Mutating an antibody Fv against thymidylate kinase

The target was thymidylate kinase from unclassified Nitrosomonadales: MNKPLFISLEGVDGAGKTTHIHFIEDYFRTKGLPFYMTREPGGTDLGEKLRLLLLHEEMDALTETMLMFAARCEHIQTIIKPKLDQGITVVSDRFTDATYAYQAGGKGVDARSIDVLKSLVQKDLDPDLTFLFDVPVEISIERLKDTRTMDKFEREEPIFHQSIRNAYLDLAQSFPQRFHVLNGTHAIEAIQDEIKLILDRRLG

The starting Fv, numbered sequentially along each chain, was: VH: QVQLQQSGTELKKPGASVKISCKATGYIFTWFPMEWIKQRPGHGLEWIGEIDPKNGKTNYNENFKGKATFTANTSSNTVYMQLSSLTSEDSAVYYCARYDIWPGFDYWGQGTLVTVSA VL: DIVMTQSQKFMSTSVGDRVSVTCKASQNIDGHLAWYQEKPGQSPKTLIYSAIYQASGVPDRFTGSASGTDFTLTITNVQSEDLAEYFCQQYYKLPLTFGGGTKLEIK

Modelled complex:
């Protein structure tokens, strides 16, 4: 089938997401399927500039949310939608679910405000498939403890990380046909076998 | 544009010290840690350590503790590395590089050659 | 310390070829790997970060891939200007460590 998928990857920092992003890249490359790997915030020249503001400036949580959606709007219009229209599967490291998790779940932004911005920016564009990499908070914090440099989100207290995890799990419960929750405490090979099985079913 | 301009070539005798500068332009100096890297022929690249110019915090590779000392001057957007008690093993090209969490070492200085000989 | 191993110190190839430079980490680095290019007489330049993403301004012919602790920089349609030494580096945990480098010769 030549219909592309829009795939998103989600999870708290320290959940092991990056390792499995590489596996997914390898899956599409070895299958010879057209694909494009991207990420948020960023993915475009403008989006990368907005990423620097998001990472380095203190700002109101609603302002932060609006900047995330500004970057997302540019990303959709110049990368995601054109690639999908060309029959190219898009794999995005984070998307709108991250805004619900971090800005609503973590920082208390009213989810209805996010709903309005989502409707404006992406209309009915949603991922066809979302892999959620989930670990208990104590494991994610331990994995981040000795990492080189923490960003402003990683420096937050354990309760912030728990709120984000809870928000992601609530999203997965609300959208069970789109979400696949992967237990990040399992062996890497076992998680990768699950990912391959899911992708084979959708693409095979 | 982001630019890291390092001080010029140094010729030193064993036992001396040297101070290398790295002046940053084109970005907000306090947003990014600055890294120091040593390159000797046949030994590849070796990370010396880093300084966060926002608060002056440093991390040193254990192999360079007591050898290298980092400082930063936020008024001049310049970081410094001092190497003490120079030996022939310190003869190398030294780079500064800016660290950004997602692209890693995204900009490098031009390098400073230090030669230690009797 | 996390050891980064580039087992091939030298490689030779021709313009138009496809070449792969490999790097192995001694333990899991969660994809926090960069590739640098050092051309003769120039300072290092970042090609790839997070193992698979191109840095700004890097030609599409440079790609990165990863499988566990094995990392690969692939150069397709090799150009004469790709004559350089290529280094991998982990930035997962301190101390930051580099591979020993791979010198690419091009005809």
């Amino acid at each position: 089938m030549n219909k592309p998928l829009f795939i998103s990857l989600e999870g708290v920092d320290g959940a092991g997401k990056t390792t499995h992003i590489h596996f997914i890249e390898d899956y599409f490359r070895t299958k010879g399927l057209p694909f494009y790997m991207t990420r948020e915030p960023g993915g475009t020249d403008l989006g990368e500039k907005l990423r620097l503001l998001l990472l380095h400036e203190e700002m109101d949580a609603l302002t932060e949310t609006m900047l995330m959606f500004a970057a997302r709007c540019e990303h959709i219009q110049t990368i995601i939608k054109p690639k999908l229209d060309q029959g190219i599967t898009v794999v995005s490291d984070r998307f709108t679910d991250a805004t619900y998790a971090y800005q609503a779940g973590g920082k208390g932004v009213d989810a209805r405000s996010i709903d309005v911005l989502k409707s404006l920016v992406q209309k009915d564009l949603d991922p066809d498939l979302t892999f959620l990499f989930d670990v208990p908070v104590e494991i994610s914090i331990e994995r981040l403890k000795d990492t080189r440099t923490m960003d402003k989100f990683e420096r937050e207290e354990p309760i912030f990380h728990q709120s984000i995890r809870n928000a992601y799990l609530d999203l997965a419960q609300s959208f069970p046909q789109r979400f696949h929750v992967l237990n990040g405490t399992h062996a890497i090979e076992a998680i990768q076998d699950e990912i391959k099985l899911i992708l084979d079913r959708r693409l095979g | 544009q982001v630019q890291l301009q390092q001080s010029g070539t140094e010729l030193k005798k064993p036992g001396a010290s040297v101070k290398i500068s790295c002046k940053a332009t084109g970005y907000i100096f306090t947003w990014f840690p600055m890294e120091w890297i040593k390159q000797r022929p046949g030994h590849g690249l070796e990370w010396i350590g880093e300084i966060d110019p926002k608060n002056g915090k440093t991390n040193y590779n254990e192999n360079f503790k007591g050898k290298a000392t980092f400082t930063a001057n936020t008024s001049s957007n310049t970081v410094y590395m001092q190497l003490s008690s120079l030996t022939s093993e310190d003869s190398a090209v030294y780079y500064c590089a800016r660290y950004d969490i997602w692209p890693g070492f995204d900009y490098w200085g031009q390098g400073t050659l230090v030669t230690v000989s009797a | 310390d996390i050891v980064m191993t580039q087992s091939q110190k030298f490689m030779s190839t021709s313009v138009g070829d496809r070449v792969s430079v490999t790097c192995k980490a001694s333990q899991n680095i969660d994809g926090h790997l960069a590739w640098y290019q050092e051309k003769p007489g120039q300072s290092p330049k970042t090609l790839i970060y997070s193992a698979i993403y191109q840095a700004s301004g890097v030609p599409d012919r440079f790609t990165g891939s990863a499988s566990g602790t094995d990392f690969t920089l692939t150069i397709t349609n090799v150009q004469s200007e790709d004559l350089a030494e290529y280094f991998c580096q982990q930035y997962y945990k301190l101390p930051l460590t580099f591979g020993g480098g791979t010198k690419l010769e091009i005809k």

Every structure and outcome here came from computational prediction, and none was measured in an assay.

We began with VL Y53Q, in CDR-L2, where the tyrosine lay against Met37 and Thr38 on a strand of the target. The mutation was predicted to be very harmful. With glutamine there, the Fv could not be placed on the target with any confidence. A broad aromatic ring can cover a methionine and shield it from water, and a flexible, polar amide was probably a poor substitute. The starting design remained the running best.

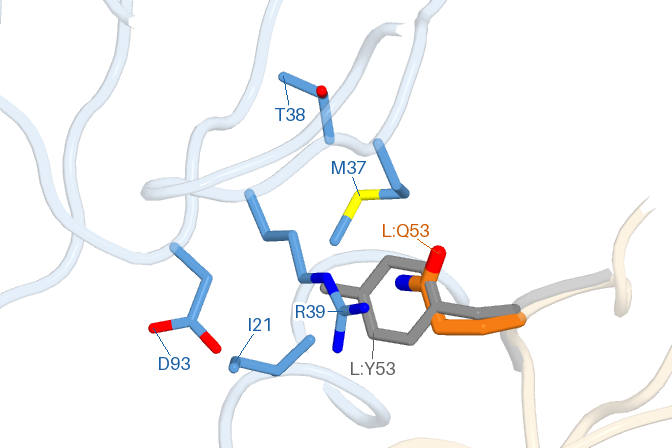
VL Y53Q is shown near target Met37, Thr38 and Arg39, with the old side chain in gray, the new one in orange and the target's residues in blue. Throughout, dashed lines are the polar contacts of just the one model drawn; the text follows the consensus of the predictions, so the two can differ.

Next came VH P103E, in CDR-H3, at a proline that only grazed target Arg51. This was predicted to be harmless, about level with the running best, and it was not carried forward. The glutamate formed a salt bridge with target Arg39, but it also sat near the like charge of target Glu48. Elsewhere, VL Ile52 gained contact with target Glu25, while VL Tyr49 lost its hydrogen bond to target Arg39 and VL Tyr53 slipped off target Thr38. The gains and losses may simply have cancelled, a reminder that a new charge has to live with all its neighbours.

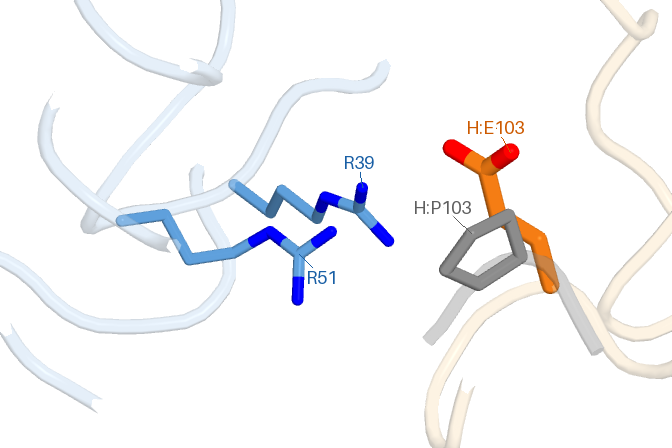
VH P103E is shown with target Arg39 and Arg51.

In CDR-L1, we tried VL D30Q + G31Q. The aspartate made hydrogen bonds to target Thr19, including its backbone, and the glycine lightly brushed Thr18 and His22 on the same target helix. Together the mutations were predicted to be severely harmful. No reliable arrangement of the complex emerged. Glutamine may have been too long to preserve the aspartate's bonds, or too bulky for the space beside the glycine, but the two effects could not be separated.

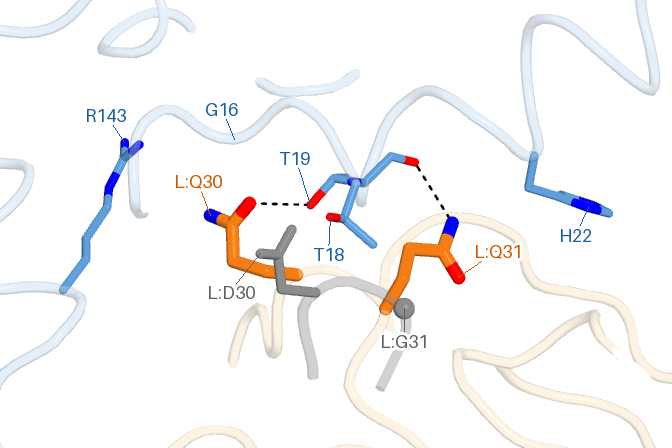
VL D30Q + G31Q is shown with target Thr18, Thr19 and His22.

VL I52Q took us back to CDR-L2, where the isoleucine rested against both His22 on the target's helix and Met37 on its strand. The prediction was that this would be very harmful. Again, the position of the Fv became uncertain. The likely lesson was that this patch preferred a compact, nonpolar side chain, since an amide gives up its bonds to water when it is buried and needs new partners in return.

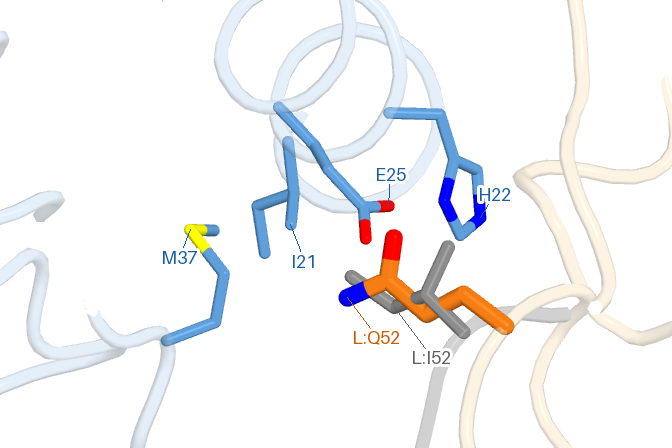
VL I52Q is shown with target Ile21, His22, Glu25 and Met37.

The variant VH E35D + VL Y49A involved two of the target's arginines. VH Glu35, in CDR-H1, formed a salt bridge with target Arg148, and VL Tyr49, a framework residue, both leaned on target Arg39 and hydrogen-bonded to it. The pair was predicted to be harmful. It left no trustworthy model of the complex to inspect. Aspartate keeps the charge with a shorter reach, and alanine removes both ring and hydroxyl, so either could have been responsible.

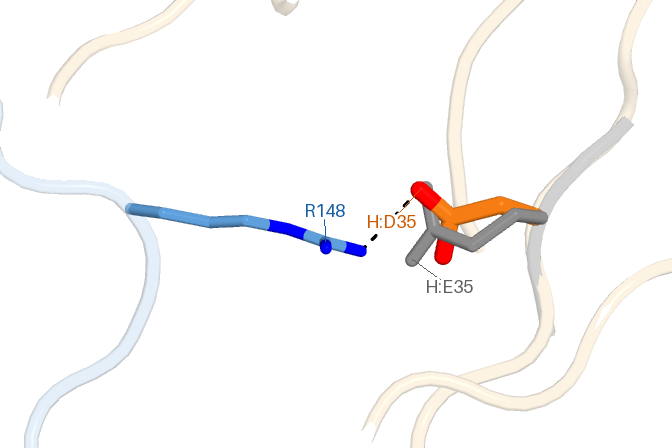
VH E35D is shown with target Arg148.

We then combined VH W102Y + VL I52N. The tryptophan, in CDR-H3, lay against target Arg39, Pro41 and Arg51, and the isoleucine, as we saw, touched target His22 and Met37. This combination was predicted to be highly harmful. No dependable binding geometry was found. The earlier glutamine at VL position 52 suggested that another amide there could have been enough to cause the drop, so we could not tell whether the smaller ring at VH position 102 mattered.

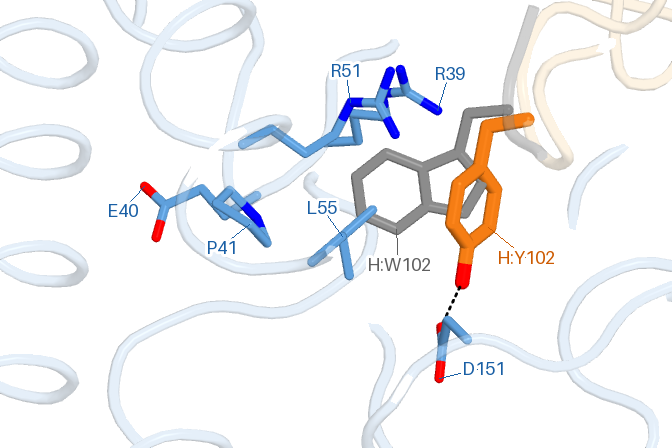
VH W102Y is shown with target Arg39, Pro41 and Arg51.

VL Y49L changed only the framework tyrosine that lay against target Arg39 and hydrogen-bonded to it. On its own, it was predicted to be very harmful. The Fv had no convincing placement on the target. Leucine is hydrophobic, but it has neither a flat aromatic face to offer an arginine nor a hydroxyl to bond with it, and the site probably needed one or both. The running best was still the starting design.

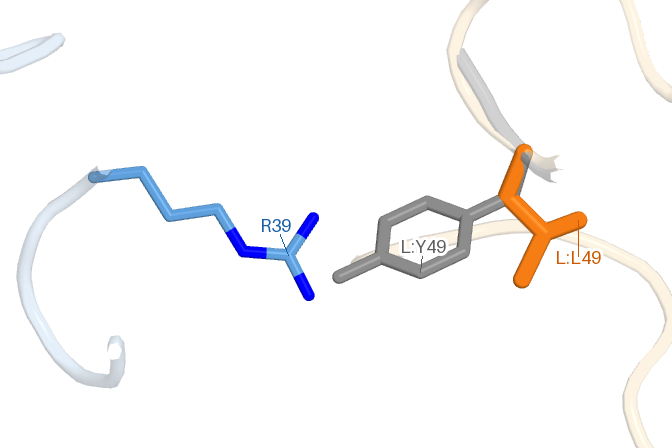
VL Y49L is shown with target Arg39.

With VH P103L, we returned to the CDR-H3 proline at the edge of target Arg51. Leucine was predicted to be helpful, and this variant became the running best. The new side chain made only glancing contact with target Glu48 and Arg51. VL Ser56 gained a hydrogen bond to target Asp45, while VL Asp30 lost its bonds to target Thr19. These contacts did not really explain the gain. Perhaps replacing proline let the loop settle differently, and leucine did so without the charge conflict that glutamate had brought.

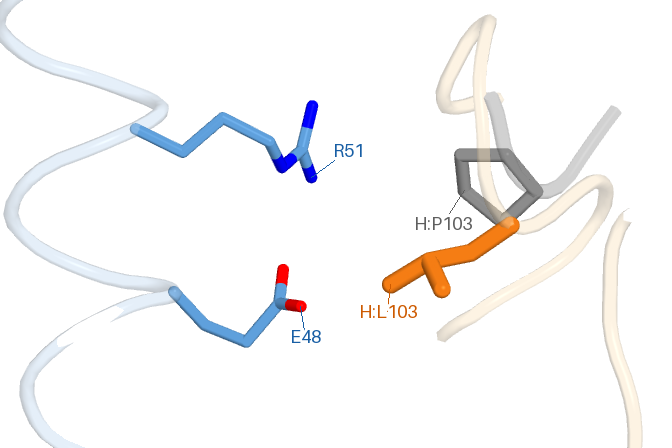
VH P103L is shown with target Glu48 and Arg51.

On that background we made VH D100E + VL L94N. The aspartate, in CDR-H3, held a salt bridge with target Arg51, and the leucine, in CDR-L3, sat against target Arg148. Predicted to be helpful, the pair was carried forward in a new running best. Glutamate kept the salt bridge, and asparagine added a hydrogen bond to target Arg148. VH Ile101 picked up target Met150, VL Ile52 reached target Glu25, and VL Asp30 regained a bond to target Thr19. In exchange, VH Trp102 lost target Pro41, VL Tyr53 lost a contact with target Arg39, and the VL Ser56 bond disappeared. A longer acid may have reached its partner more comfortably, and here an amide had something to bond with, but neither mutation could be credited alone.

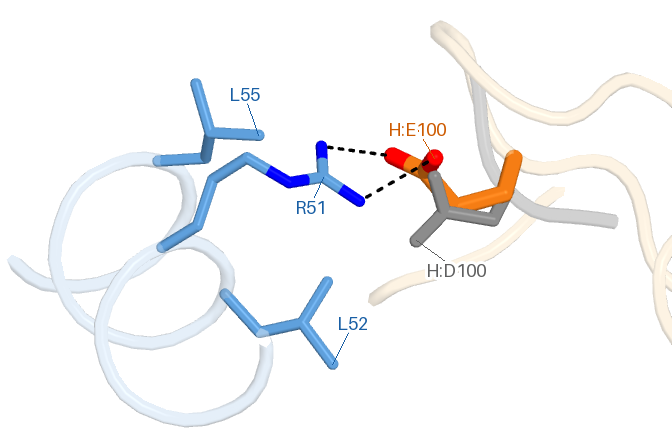
VH D100E is shown with target Arg51, Leu52 and Leu55.

The next variant was VH E50L + VL S50L. The glutamate, in CDR-H2, formed a salt bridge with target Arg148, alongside the one from VH Glu35. The serine, in CDR-L2, used its backbone to hydrogen-bond to target His22. The two leucines were predicted to be helpful, and both joined the running best. VH Leu50 hardly met target Arg148, while VL Leu50 kept the backbone bond, which did not require a serine side chain. So the design improved while losing a salt bridge, and the contacts gave no clear reason. One possibility was that a second acid at this arginine did not repay the cost of burying it, though the gain could equally have come from the VL mutation.

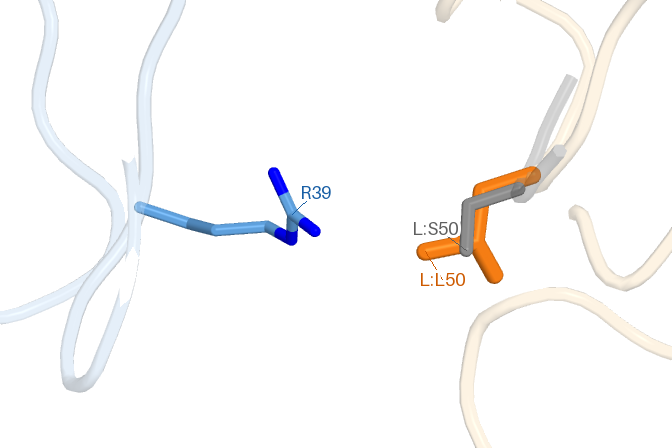
VL S50L is shown with target Arg39.

Then came VL Y49G + L96Q, replacing the tyrosine that engaged target Arg39 and a CDR-L3 leucine that lay against target Arg148. These mutations were predicted to be harmful, and the running best stood. Glycine made no lasting contact with the target, and glutamine only skimmed target Arg148. Support had thinned at both arginines. The loss of the tyrosine was a plausible cause, given the earlier leucine result, so the cost of the glutamine remained unknown.

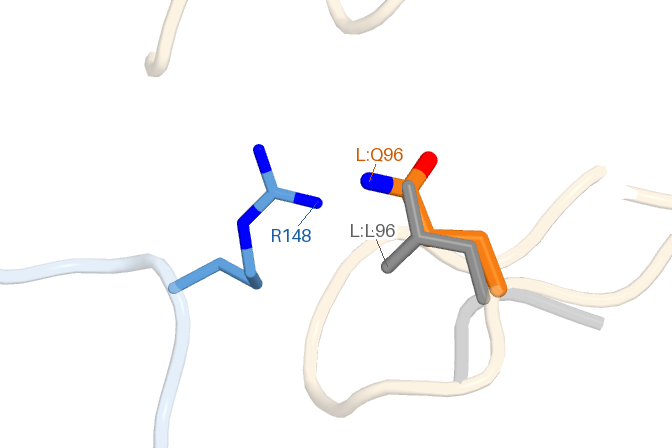
VL L96Q is shown with target Arg148.

VL Y92K altered a CDR-L3 tyrosine that rested on Thr147 and Thr149 in a target loop and made a backbone-to-backbone hydrogen bond with target Arg148. Lysine was predicted to be harmful here, and it was set aside. The backbone bond and the contact with target Thr147 survived, but the contact with target Thr149 was gone. The broad ring had probably covered both threonines in a way that a slender chain could not, and a positive charge may also have been unwelcome near the target's arginines.

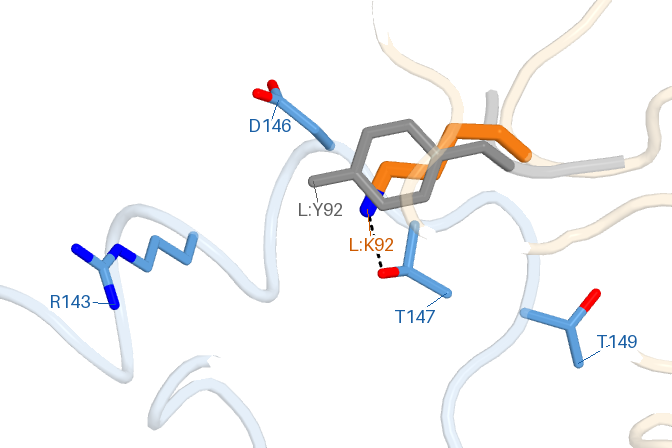
VL Y92K is shown with target Arg143, Asp146, Thr147 and Thr149.

With VH L50R, we revisited the leucine that now sat just at the fringe of target Arg148. The variant was predicted to be harmful and did not displace the running best. It put a positive charge close to that arginine, and VL Asp30 lost its hydrogen bond to target Thr19. Repulsion was the likely reason. This position had accommodated an acid and a neutral side chain, but apparently not a base.

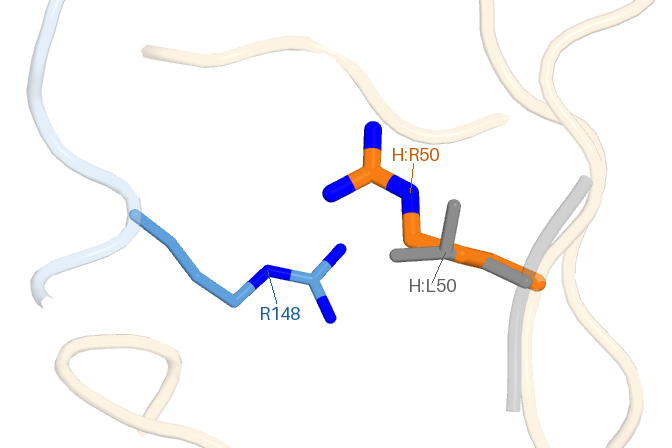
VH L50R is shown with target Arg148.

VL Y53I replaced the CDR-L2 tyrosine that still lay against target Met37. This mutation was predicted to be harmful, leaving the running best unchanged. Isoleucine kept no consistent contact with the target. Since both a polar glutamine and a nonpolar isoleucine had fallen short here, it seemed that the reach and flat shape of the ring mattered more than hydrophobicity alone.

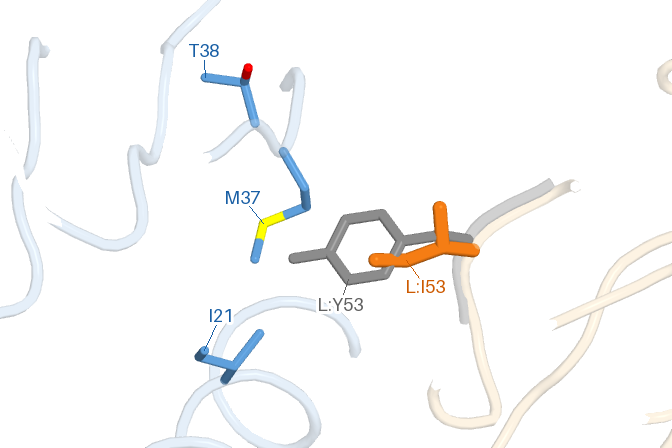
VL Y53I is shown with target Ile21, Met37 and Thr38.

The best design overall carried VH E50L + D100E + P103L and VL S50L + L94N. It was predicted to be far better than the start, with a confidently modelled interface, and its sequence was: VH: QVQLQQSGTELKKPGASVKISCKATGYIFTWFPMEWIKQRPGHGLEWIGLIDPKNGKTNYNENFKGKATFTANTSSNTVYMQLSSLTSEDSAVYYCARYEIWLGFDYWGQGTLVTVSA VL: DIVMTQSQKFMSTSVGDRVSVTCKASQNIDGHLAWYQEKPGQSPKTLIYLAIYQASGVPDRFTGSASGTDFTLTITNVQSEDLAEYFCQQYYKNPLTFGGGTKLEIK

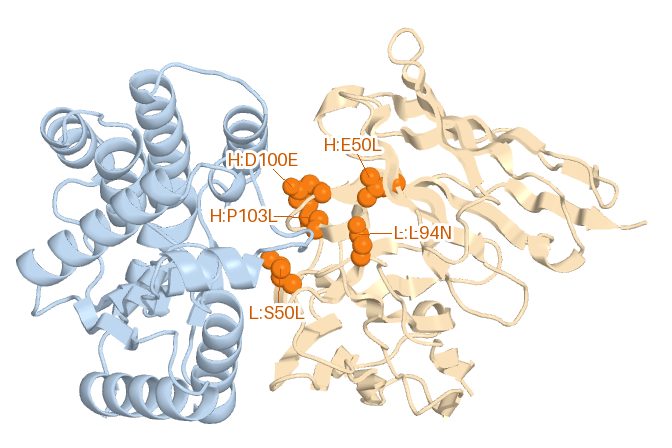
The whole final complex is shown with the target in pale blue, the binder in pale orange and the side chains that differ from the start as orange spheres.

So what did this target want from a binder? The predictions favored a suitable partner for each of three target arginines. Arg148 was held by an acid at VH Glu35, the ring of VH Tyr99, the backbone of VL Tyr92, an amide at VL Asn94 and nonpolar contact from VL Leu96. Arg51 took an acid at VH Glu100, Arg39 took the ring and hydroxyl of VL Tyr49, and VH Trp102 lay against both. Around them, the predictions favored nonpolar VL Ile52 against target His22, and aromatic rings at VL Tyr53 on target Met37 and VL Tyr92 on target Thr147 and Thr149. VL Asp30 bonded to target Thr19, though that bond came and went. VH Trp31 and Phe32 covered target Leu52, but they were never varied.

The predictions argued against amides at VL positions 52 and 53, against the tested replacements for the three VL tyrosines, against glutamines at VL positions 30 and 31 together, and against positive charge beside target Arg148. They favored leucine at VH position 103 and, as a pair, at position 50 of both chains, while an extra salt bridge was no guarantee of a better design.